# Substitutions in a minibinder against a ribonuclease HI family protein

A tryptophan in a loop is the most distinctive residue of this site, which also offers a cluster of acidic side chains and several exposed backbone groups. The target was a ribonuclease HI family protein from an Anaerolineae bacterium, and the binder was a helical minibinder of 67 residues. All structures and binding outcomes described here were computed, and none was measured in an experiment.

Target sequence: MPLHFVADEVEGRADYTIIFDGGSQGNPGPGYGSYALVRERDGKRRLVRLDFGRQMTNNEAEYEALIAGLQGLIERIEAAGRSPGDFTVEVRGDSALVMHQVEGTWKAKDDRMRLLRNRVRELLARFKAHRLVLQGREETVGALGH

Starting binder: DARKSRRREWEREFFELVLRARAQGFSDEEIRELLREKARELARGIESPRVFRELLETLREVLYYLD

Co-folded model of the target and the binder:
């Protein structure tokens, strides 16, 4: 059952959707991830796979995948001569920790998690509005082609 | 994969419990005990010691981040 966090004024379909997933081989271990960017107007998708090239925890990898997705979307918007402030974004993933920490219903108790959460919040603030959707693992796997 | 699917399912169970208990006015101490009880229920179907340790690690993380 997906949980929706109403974080701003996104009503209805957002302009873009990001689906993200991150992990590590071991906790900590080599980090990896992926994200999809979906332009909702026409359904055009872009999948990106990530190798972070360093040791990290599972939760760090989740955050890094989300950051990469947000950065990637912003870069594409700006390359098209537009501002992310013109668009709304929906973020989907199955990490309850990341979603709750970004939304503010869970504290980020250590310095590294706080830095990552703050970076996500900074990137989200670039958009007109955003919505966070916590979804099931099967939906993420389906969207990312795992 | 299967490991991450198990972890996400357990996390979902734990977070749903926290959200419902908070809406019903339970204290953090009561919620921690409810989480432990839920973990014991989930553990009843686990035969693998490795999978059992994965459940306990997941519970420990949720308890650590509970505020």
């Amino acid at each position: 059952m997906p949980l929706h966090f109403v974080a701003d004024e996104v009503e209805g379909r957002a302009d873009y959707t990001i689906i993200f997933d991150g992990g590590s081989q071991g906790n900590p271990g080599p980090g990896y991830g992926s994200y999809a960017l979906v332009r909702e107007r026409d359904g055009k998708r872009r999948l990106v796979r990530l190798d972070f090239g360093r040791q990290m925890t599972n939760n760090e990898a989740e955050y890094e995948a989300l950051i990469a997705g947000l950065q990637g979307l912003i870069e594409r918007i700006e390359a098209a001569g537009r501002s992310p402030g013109d668009f709304t974004v929906e973020v989907r993933g199955d990490s309850a920790l990341v979603m709750h920490q970004v939304e503010g219903t869970w504290k980020a108790k250590d310095d590294r998690m706080r830095l990552l959460r703050n970076r996500v919040r900074e990137l989200l603030a670039r958009f007109k509005a955003h919505r966070l959707v916590l979804q099931g693992r099967e939906e993420t796997v389906g969207a990312l082609g795992h | 994969d299967a490991r991450k699917s198990r972890r996400r399912e357990w996390e979902r169970e734990f977070f749903e419990l926290v959200l419902r208990a908070r809406a019903q006015g339970f204290s953090d101490e009561e919620i921690r005990e409810l989480l432990r009880e839920k973990a014991r229920e989930l553990a009843r179907g686990i035969e693998s010691p490795r999978v059992f340790r994965e459940l306990l690690e997941t519970l420990r993380e949720v308890l650590y981040y509970l505020d």

In the binder's first helix, Lys4 formed salt bridges with target Asp21 and Glu62, Arg8 did so with target Glu62 and Asp94, and Phe15 lay against target His100 and the tryptophan, Trp106. In the binder's third helix, Tyr65 rested on target Leu97 and Trp106. Each variant carried several binder substitutions and was compared with the current lead, the best design up to that point.

1. The first variant combined R8V and R12H in helix 1 with E61D in helix 3. Besides its salt bridges, Arg8 had hydrogen-bonded to the backbone of target Asp94, while Arg12 and Glu61 had only grazed the target. The variant scored above the starting design and became the current lead. Val8 packed against target Asp94 and Arg137, and His12 took over the backbone hydrogen bond while also contacting target Leu134. Binder Tyr64 lost its packing on target Lys109. Compact side chains may have fitted better than two arginines near the positive target Arg137, though no substitution was tested alone.

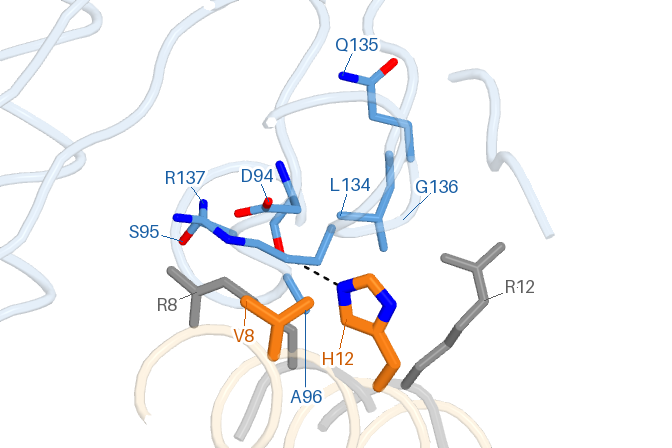
R8V and R12H near target Asp94, Leu134 and Arg137, with old side chains in gray, new ones in orange and target residues in blue. Only one of the repeated predictions is pictured each time, with dashes for its possible hydrogen bonds; a bond that most other predictions lack is treated as absent in the text.

2. F15I, E16R, L19R and R22E all fell in helix 1. In the current lead, Phe15 touched target Ala96, Leu97, His100 and Trp106, Leu19 leaned on target His100, and the other two were peripheral. The calculation disfavored this variant. Ile15 kept only target Trp106, and Arg19 hardly reached target His100. New hydrogen bonds from binder Arg3 and Glu11 to the target backbone apparently did not compensate for the thinner packing or the altered charges.

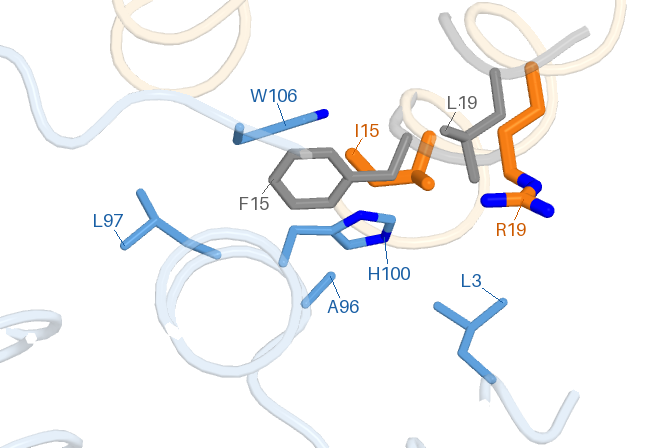
F15I and L19R beside target Leu97, His100 and Trp106.

3. K4L, L19A, D61L and L66M came next. Lys4 had supplemented its salt bridges with a hydrogen bond to the backbone of target Gly22. Leu19 and Leu66 had rested on target His100 and Trp106, respectively, and Asp61 had skimmed target Asn27 and Asn59. The variant was predicted to bind far more weakly and could not be placed reliably. Leucine cannot pair with carboxylates, so losing the lysine was a plausible cause.

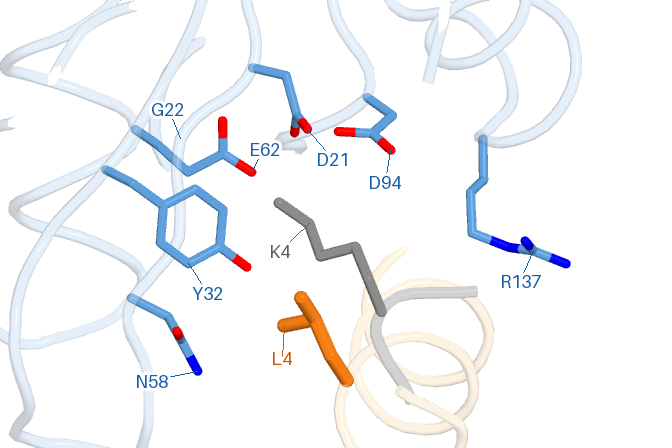
K4L with target Asp21, Gly22 and Glu62.

4. V8D, F15L and R22L altered the valine lying on target Asp94 and Arg137, the ring on target His100 and Trp106, and an arginine just within reach of target Thr105. This combination scored far below the current lead, leaving no trustworthy binding geometry. An aspartate at binder position 8 may have been repelled by target Asp94.

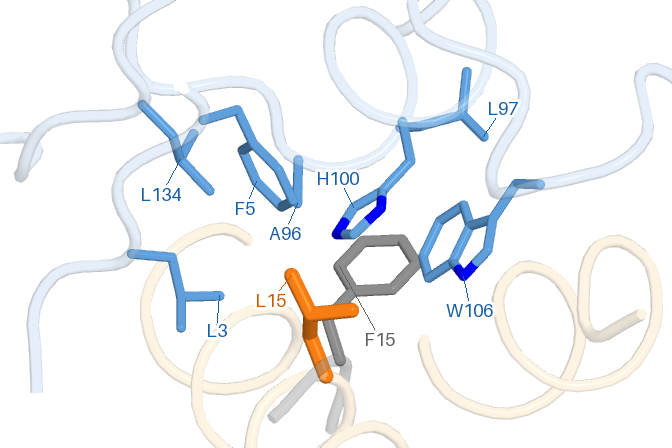
F15L among target Ala96, Leu97, His100 and Trp106.

5. V8S and V18I accompanied H12R and D61E, which restored starting residues. Val8 and His12 had both contacted target Asp94, Val18 had met target Trp106, and Asp61 had contributed little contact. The variant was strongly disfavored, and its position on the target was uncertain. It probably dismantled the arrangement that valine and histidine had formed around target Asp94.

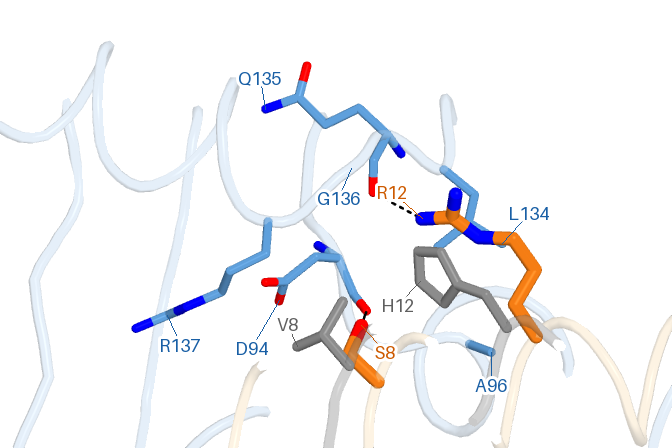
H12R and V8S near target Asp94, Leu134 and Arg137.

6. S5I, E16R and Y64F changed lightly engaged side chains. Ser5 had brushed target Arg137, Glu16 had brushed target Leu3, and Tyr64 had bonded to target Lys109 through its own backbone. Predicted binding was much weaker, with no dependable model of the complex. The earlier contacts did not explain so large a drop.

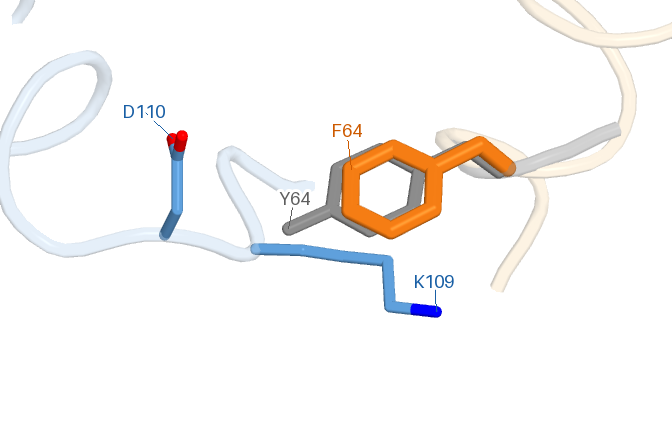
Y64F beside target Lys109 and Asp110.

7. L19Q, D61E, V62P and L66Q were made together. Leu19 had touched target His100, Val62 and Leu66 had touched target Trp106, and Asp61 had been marginal. The variant fell far below the current lead and had no well-defined placement. Proline may have distorted helix 3, while the glutamines put polar groups where nonpolar ones had packed.

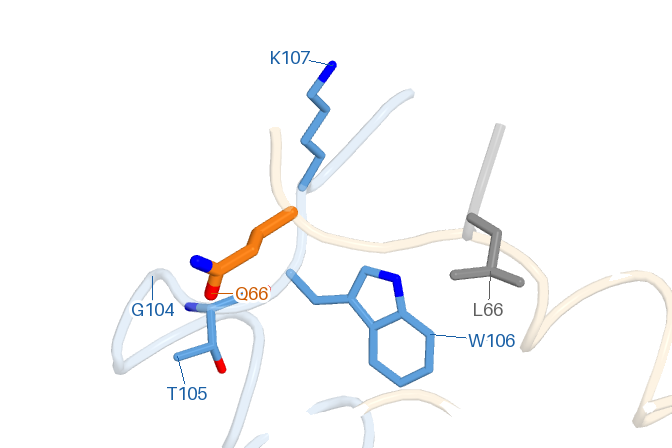
L66Q, overlaid on the earlier design's pose, near target Thr105, Trp106 and Lys107.

8. F15K, V18I and D67N replaced two helix 1 residues in contact with target Trp106 and the terminal aspartate, which had glanced off target Lys109. The calculation strongly disfavored the result and settled on no clear complex. One possible cost was placing a charged lysine against the largely nonpolar patch that binder Phe15 had covered.

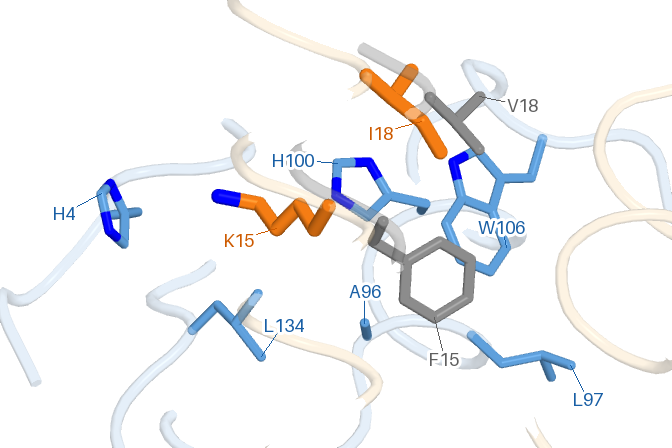
F15K and V18I with target Leu97, His100 and Trp106.

9. K4E, E11R and F15Y reversed two charges and added a hydroxyl. Lys4 had paired with target Asp21 and Glu62, Glu11 had grazed target Ala96, and Phe15 had covered the patch beside target Trp106. This variant was predicted to bind much more weakly, without a credible pose. A glutamate facing the target's acids would be expected to turn attraction into repulsion.

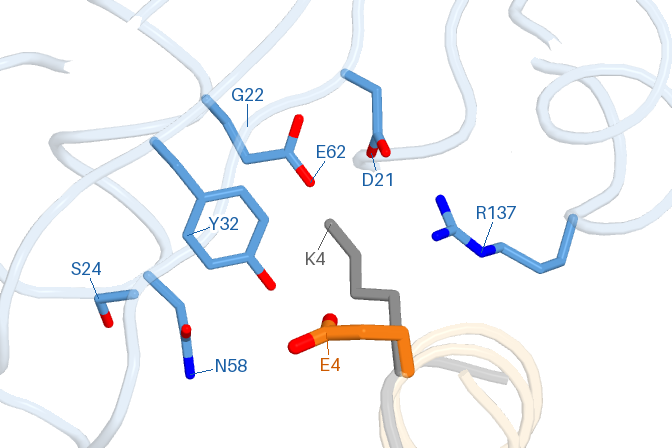
K4E, superimposed on the earlier design's pose, with target Asp21, Glu62 and Arg137.

10. R7A, L19F and L66V affected an arginine lightly touching target Asn58 and Asn59 and the leucines on target His100 and Trp106. The variant scored far below the current lead, and its contacts could not be assigned. Both leucine replacements were hydrophobic, so their shape, or the lost positive charge near an acidic site, may have mattered.

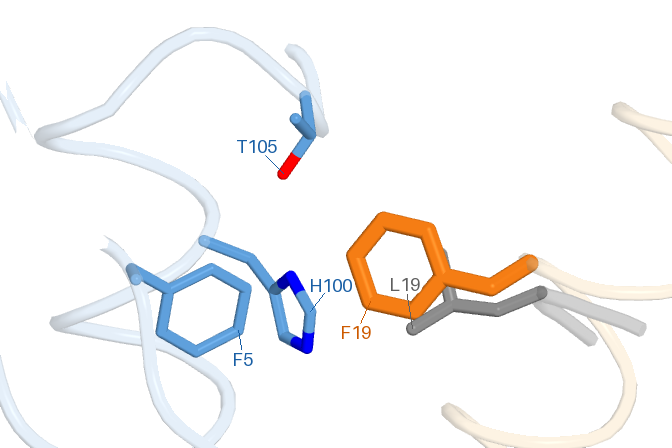
L19F near target Phe5, His100 and Thr105.

11. V8Q, D61Q and Y65T involved both contacting helices. Val8 had sat on target Asp94 and Arg137, Asp61 near target Asn27 and Asn59, and Tyr65 against target Leu97, Trp106 and Met113. The set was heavily disfavored and yielded no reliable structure of the complex. Glutamine may have fitted the valine's space poorly, or the β-branched threonine may have strained helix 3.

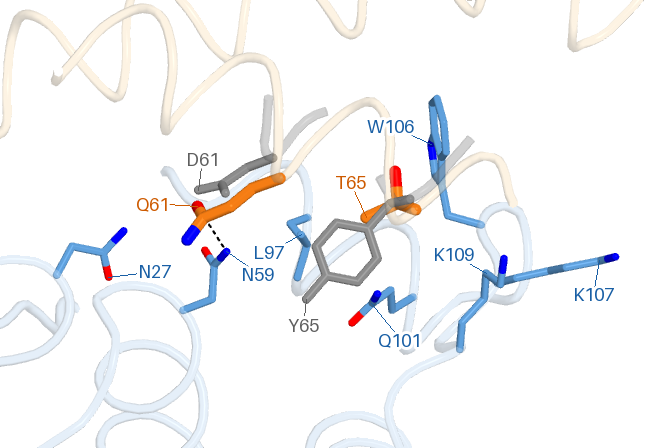
Y65T and D61Q with target Asn27, Asn59, Leu97 and Trp106.

12. F15M, V18E and L66I each replaced a residue that had packed against target Trp106. Binding was predicted to be weaker. Met15 contacted target Leu3, His100 and Leu134, while Glu18 and Ile66 only skimmed the tryptophan. Binder Tyr64 regained its packing on target Lys109. Loosening so much of the contact with the indole ring at once probably outweighed that gain.

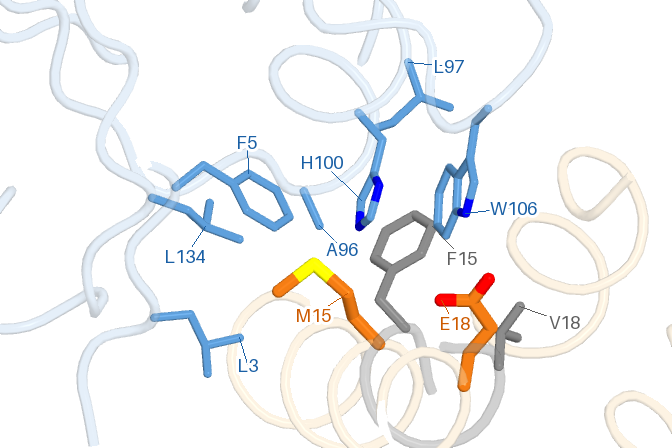
F15M and V18E among target Leu3, His100, Trp106 and Leu134.

13. R3K, V8Y, E11M and Y64N followed. Arg3 had lacked a steady partner, Val8 had contacted target Asp94 and Arg137, Glu11 had brushed target Ala96, and the Tyr64 backbone had bonded to target Lys109. The variant scored far lower than the current lead, with its docking unresolved. Tyrosine may have been too bulky and rigid for binder position 8.

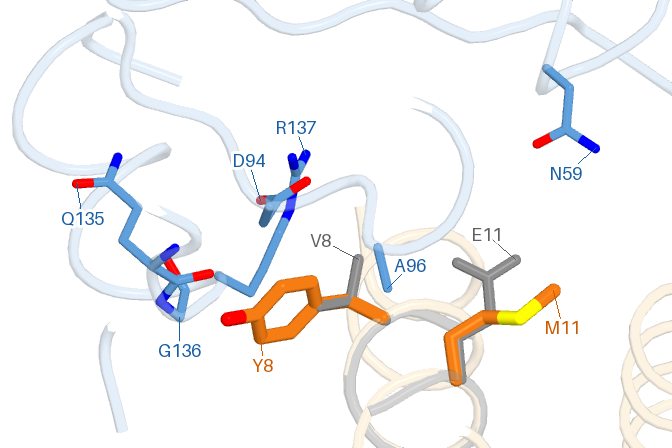
V8Y and E11M, laid onto the earlier design's pose, near target Asp94, Ala96 and Arg137.

14. R3K, F15Y, E16Q and Y65S changed two residues with little or no target contact, Arg3 and Glu16, and two aromatic residues resting on target Leu97 and Trp106. The variant scored below the current lead. No convincing pose emerged to show why, although both variants containing Tyr15 had now lost, hinting that its hydroxyl was poorly accommodated.

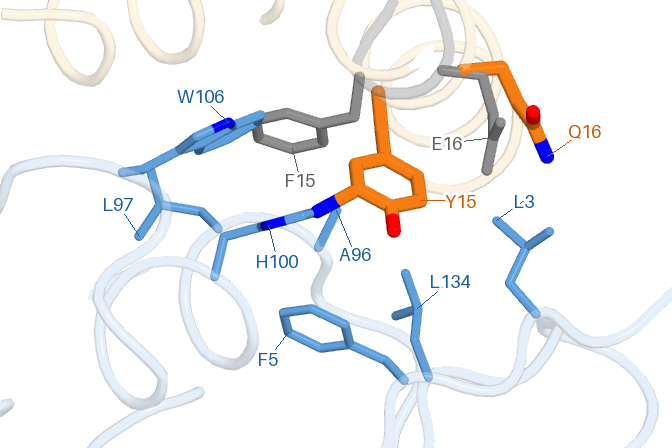
F15Y and E16Q beside target Leu3, His100 and Trp106.

15. Y65S appeared again, with D1S, E16N and L66M. Tyr65 and Leu66 had both lain against target Trp106, whereas Asp1 and Glu16 had been largely free of the target. This variant was predicted to bind far more tightly and became the current lead. Ser65 hydrogen-bonded to target Trp106 through both backbone and side chain, and Met66 kept the packing there. Ser1 grazed target Arg137, and Asn16 had no steady partner. Binder Leu19 now also reached target Trp106, and binder Asp61 bonded to target Asn27. The small serine may have let helix 3 settle closer, and removing two acids may have suited the acidic site. Y65S and L66M had each occurred in a losing variant, so their context evidently mattered.

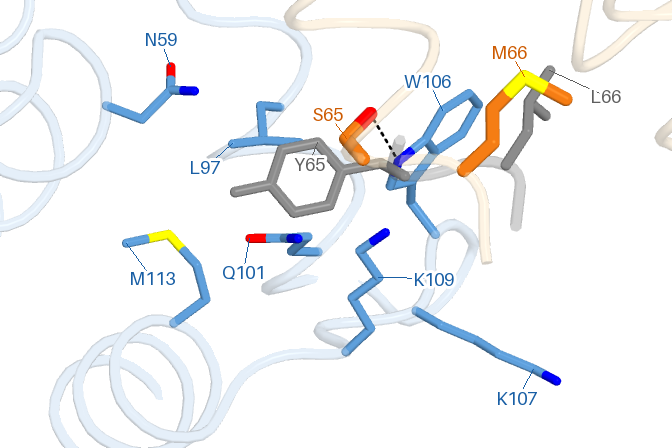
Y65S and L66M with target Leu97, Gln101, Trp106 and Lys107.

16. R7Y, L19N and E57D were introduced into the current lead, where Arg7 packed against target Asn58, Leu19 touched target His100 and Trp106, and Glu57 had no lasting contact. The calculation strongly disfavored them. Tyr7 bonded to target Asn59, and binder Arg3 and Glu11 to the target backbone, but Asn19 barely reached the leucine's former partners. Binder Ser65 lost its bonds to target Trp106, and binder Phe15 left target Leu97. The binder seemed to have shifted at the expense of its hold on the tryptophan loop.

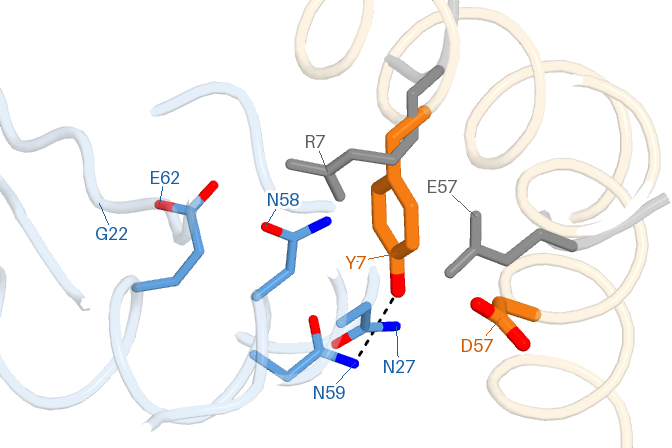
R7Y and E57D near target Asn27, Asn58 and Asn59.

17. K4M, V62W and D67E replaced the lysine paired with target Asp21 and Glu62, a valine just touching target Trp106, and the aspartate on target Lys107. The variant scored far below the current lead and could not be positioned with confidence. Methionine approximates lysine's length without its charge, which again suggested a need for the salt bridges, though the bulky Trp62 could also have interfered.

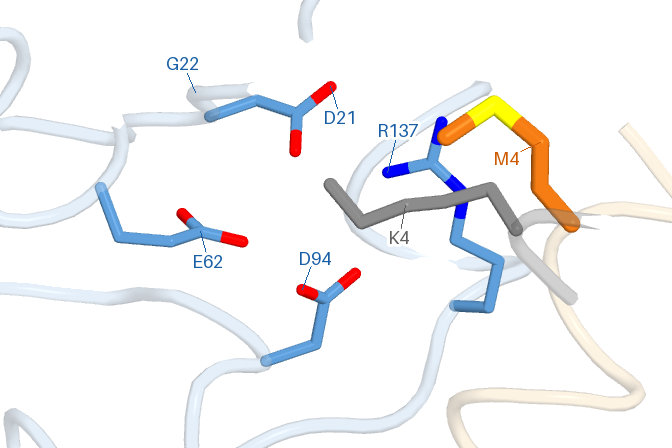
K4M, overlaid on the earlier design's pose, with target Asp21, Gly22 and Glu62.

18. F15A, R22K and M66A shortened three side chains. Phe15 had spanned target Ala96, Leu97, His100 and Trp106, Arg22 had brushed target Thr105 and Trp106, and Met66 had rested on the same tryptophan. The calculation favored this variant, making it the current lead. Ala15 still touched target Trp106, Lys22 bonded to the backbone of target Thr105, and Ala66 made no steady contact. Binder Val18 and Leu19 lost their packing, but binder Glu11 gained a hydrogen bond to the backbone of target Ala96, and binder Asp61 gained one to target Asn59. Removing bulk may have allowed a seating with better polar contacts.

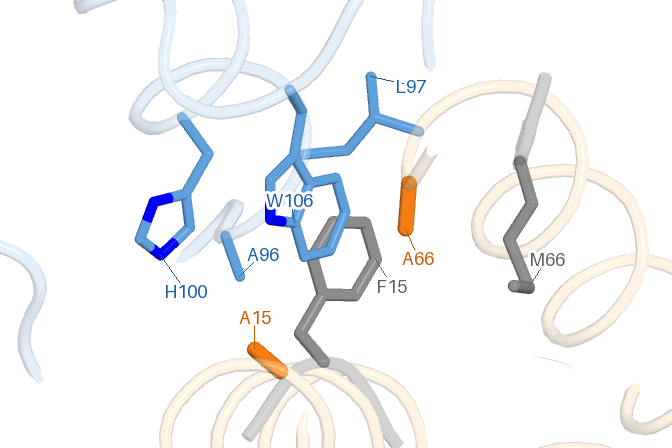
F15A and M66A with target Ala96, Leu97, His100 and Trp106.

Variant 18 was the best design overall. It scored far above the start, and its interface was predicted with confidence. It carried D1S, R8V, R12H, F15A, E16N, R22K, E61D, Y65S and L66A.

Final binder: SARKSRRVEWEHEFANLVLRAKAQGFSDEEIRELLREKARELARGIESPRVFRELLETLRDVLYSAD

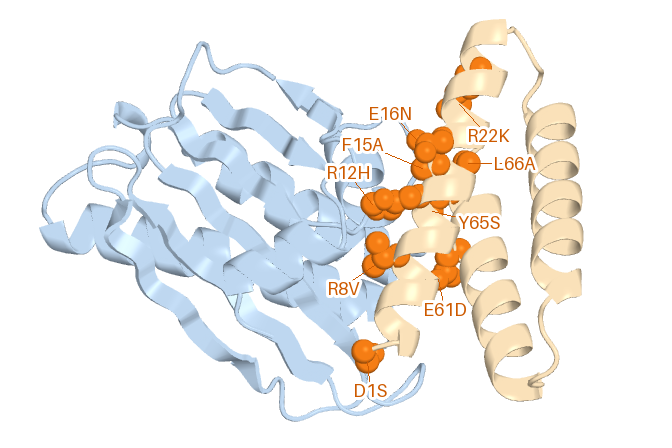
The whole final complex, with the target in pale blue, the binder in pale orange and side chains that differ from the start as orange spheres.

At the target's acidic cluster, the predictions favored a lysine at binder position 4, bridging target Asp21 and Glu62. Nearby they favored a compact valine at position 8 and a histidine at position 12 that bonded to the backbone of target Asp94. Polar side chains extended the final interface: binder Arg7 and Asp61 bonded to target Asn58 and Asn59, and binder Glu11 and Lys22 to the backbone of target Ala96 and Thr105.

Around target Trp106, the favored design used small residues, with binder Ala15, Val62 and Ser65 packed against it. Ser65 also bonded to target Gln101 and the backbone of target Lys107, while binder Tyr64 and Asp67 held target Lys109 through packing and a salt bridge.

The calculation disfavored every variant that replaced binder Lys4, Val8, His12, Val18 or Leu19, as well as those with proline or tryptophan at position 62. Because substitutions always came in groups, these preferences describe combinations more firmly than single residues. Together they favored a positive charge at the target's acids, hydrogen bonds to its exposed backbone, and modest side chains around its tryptophan.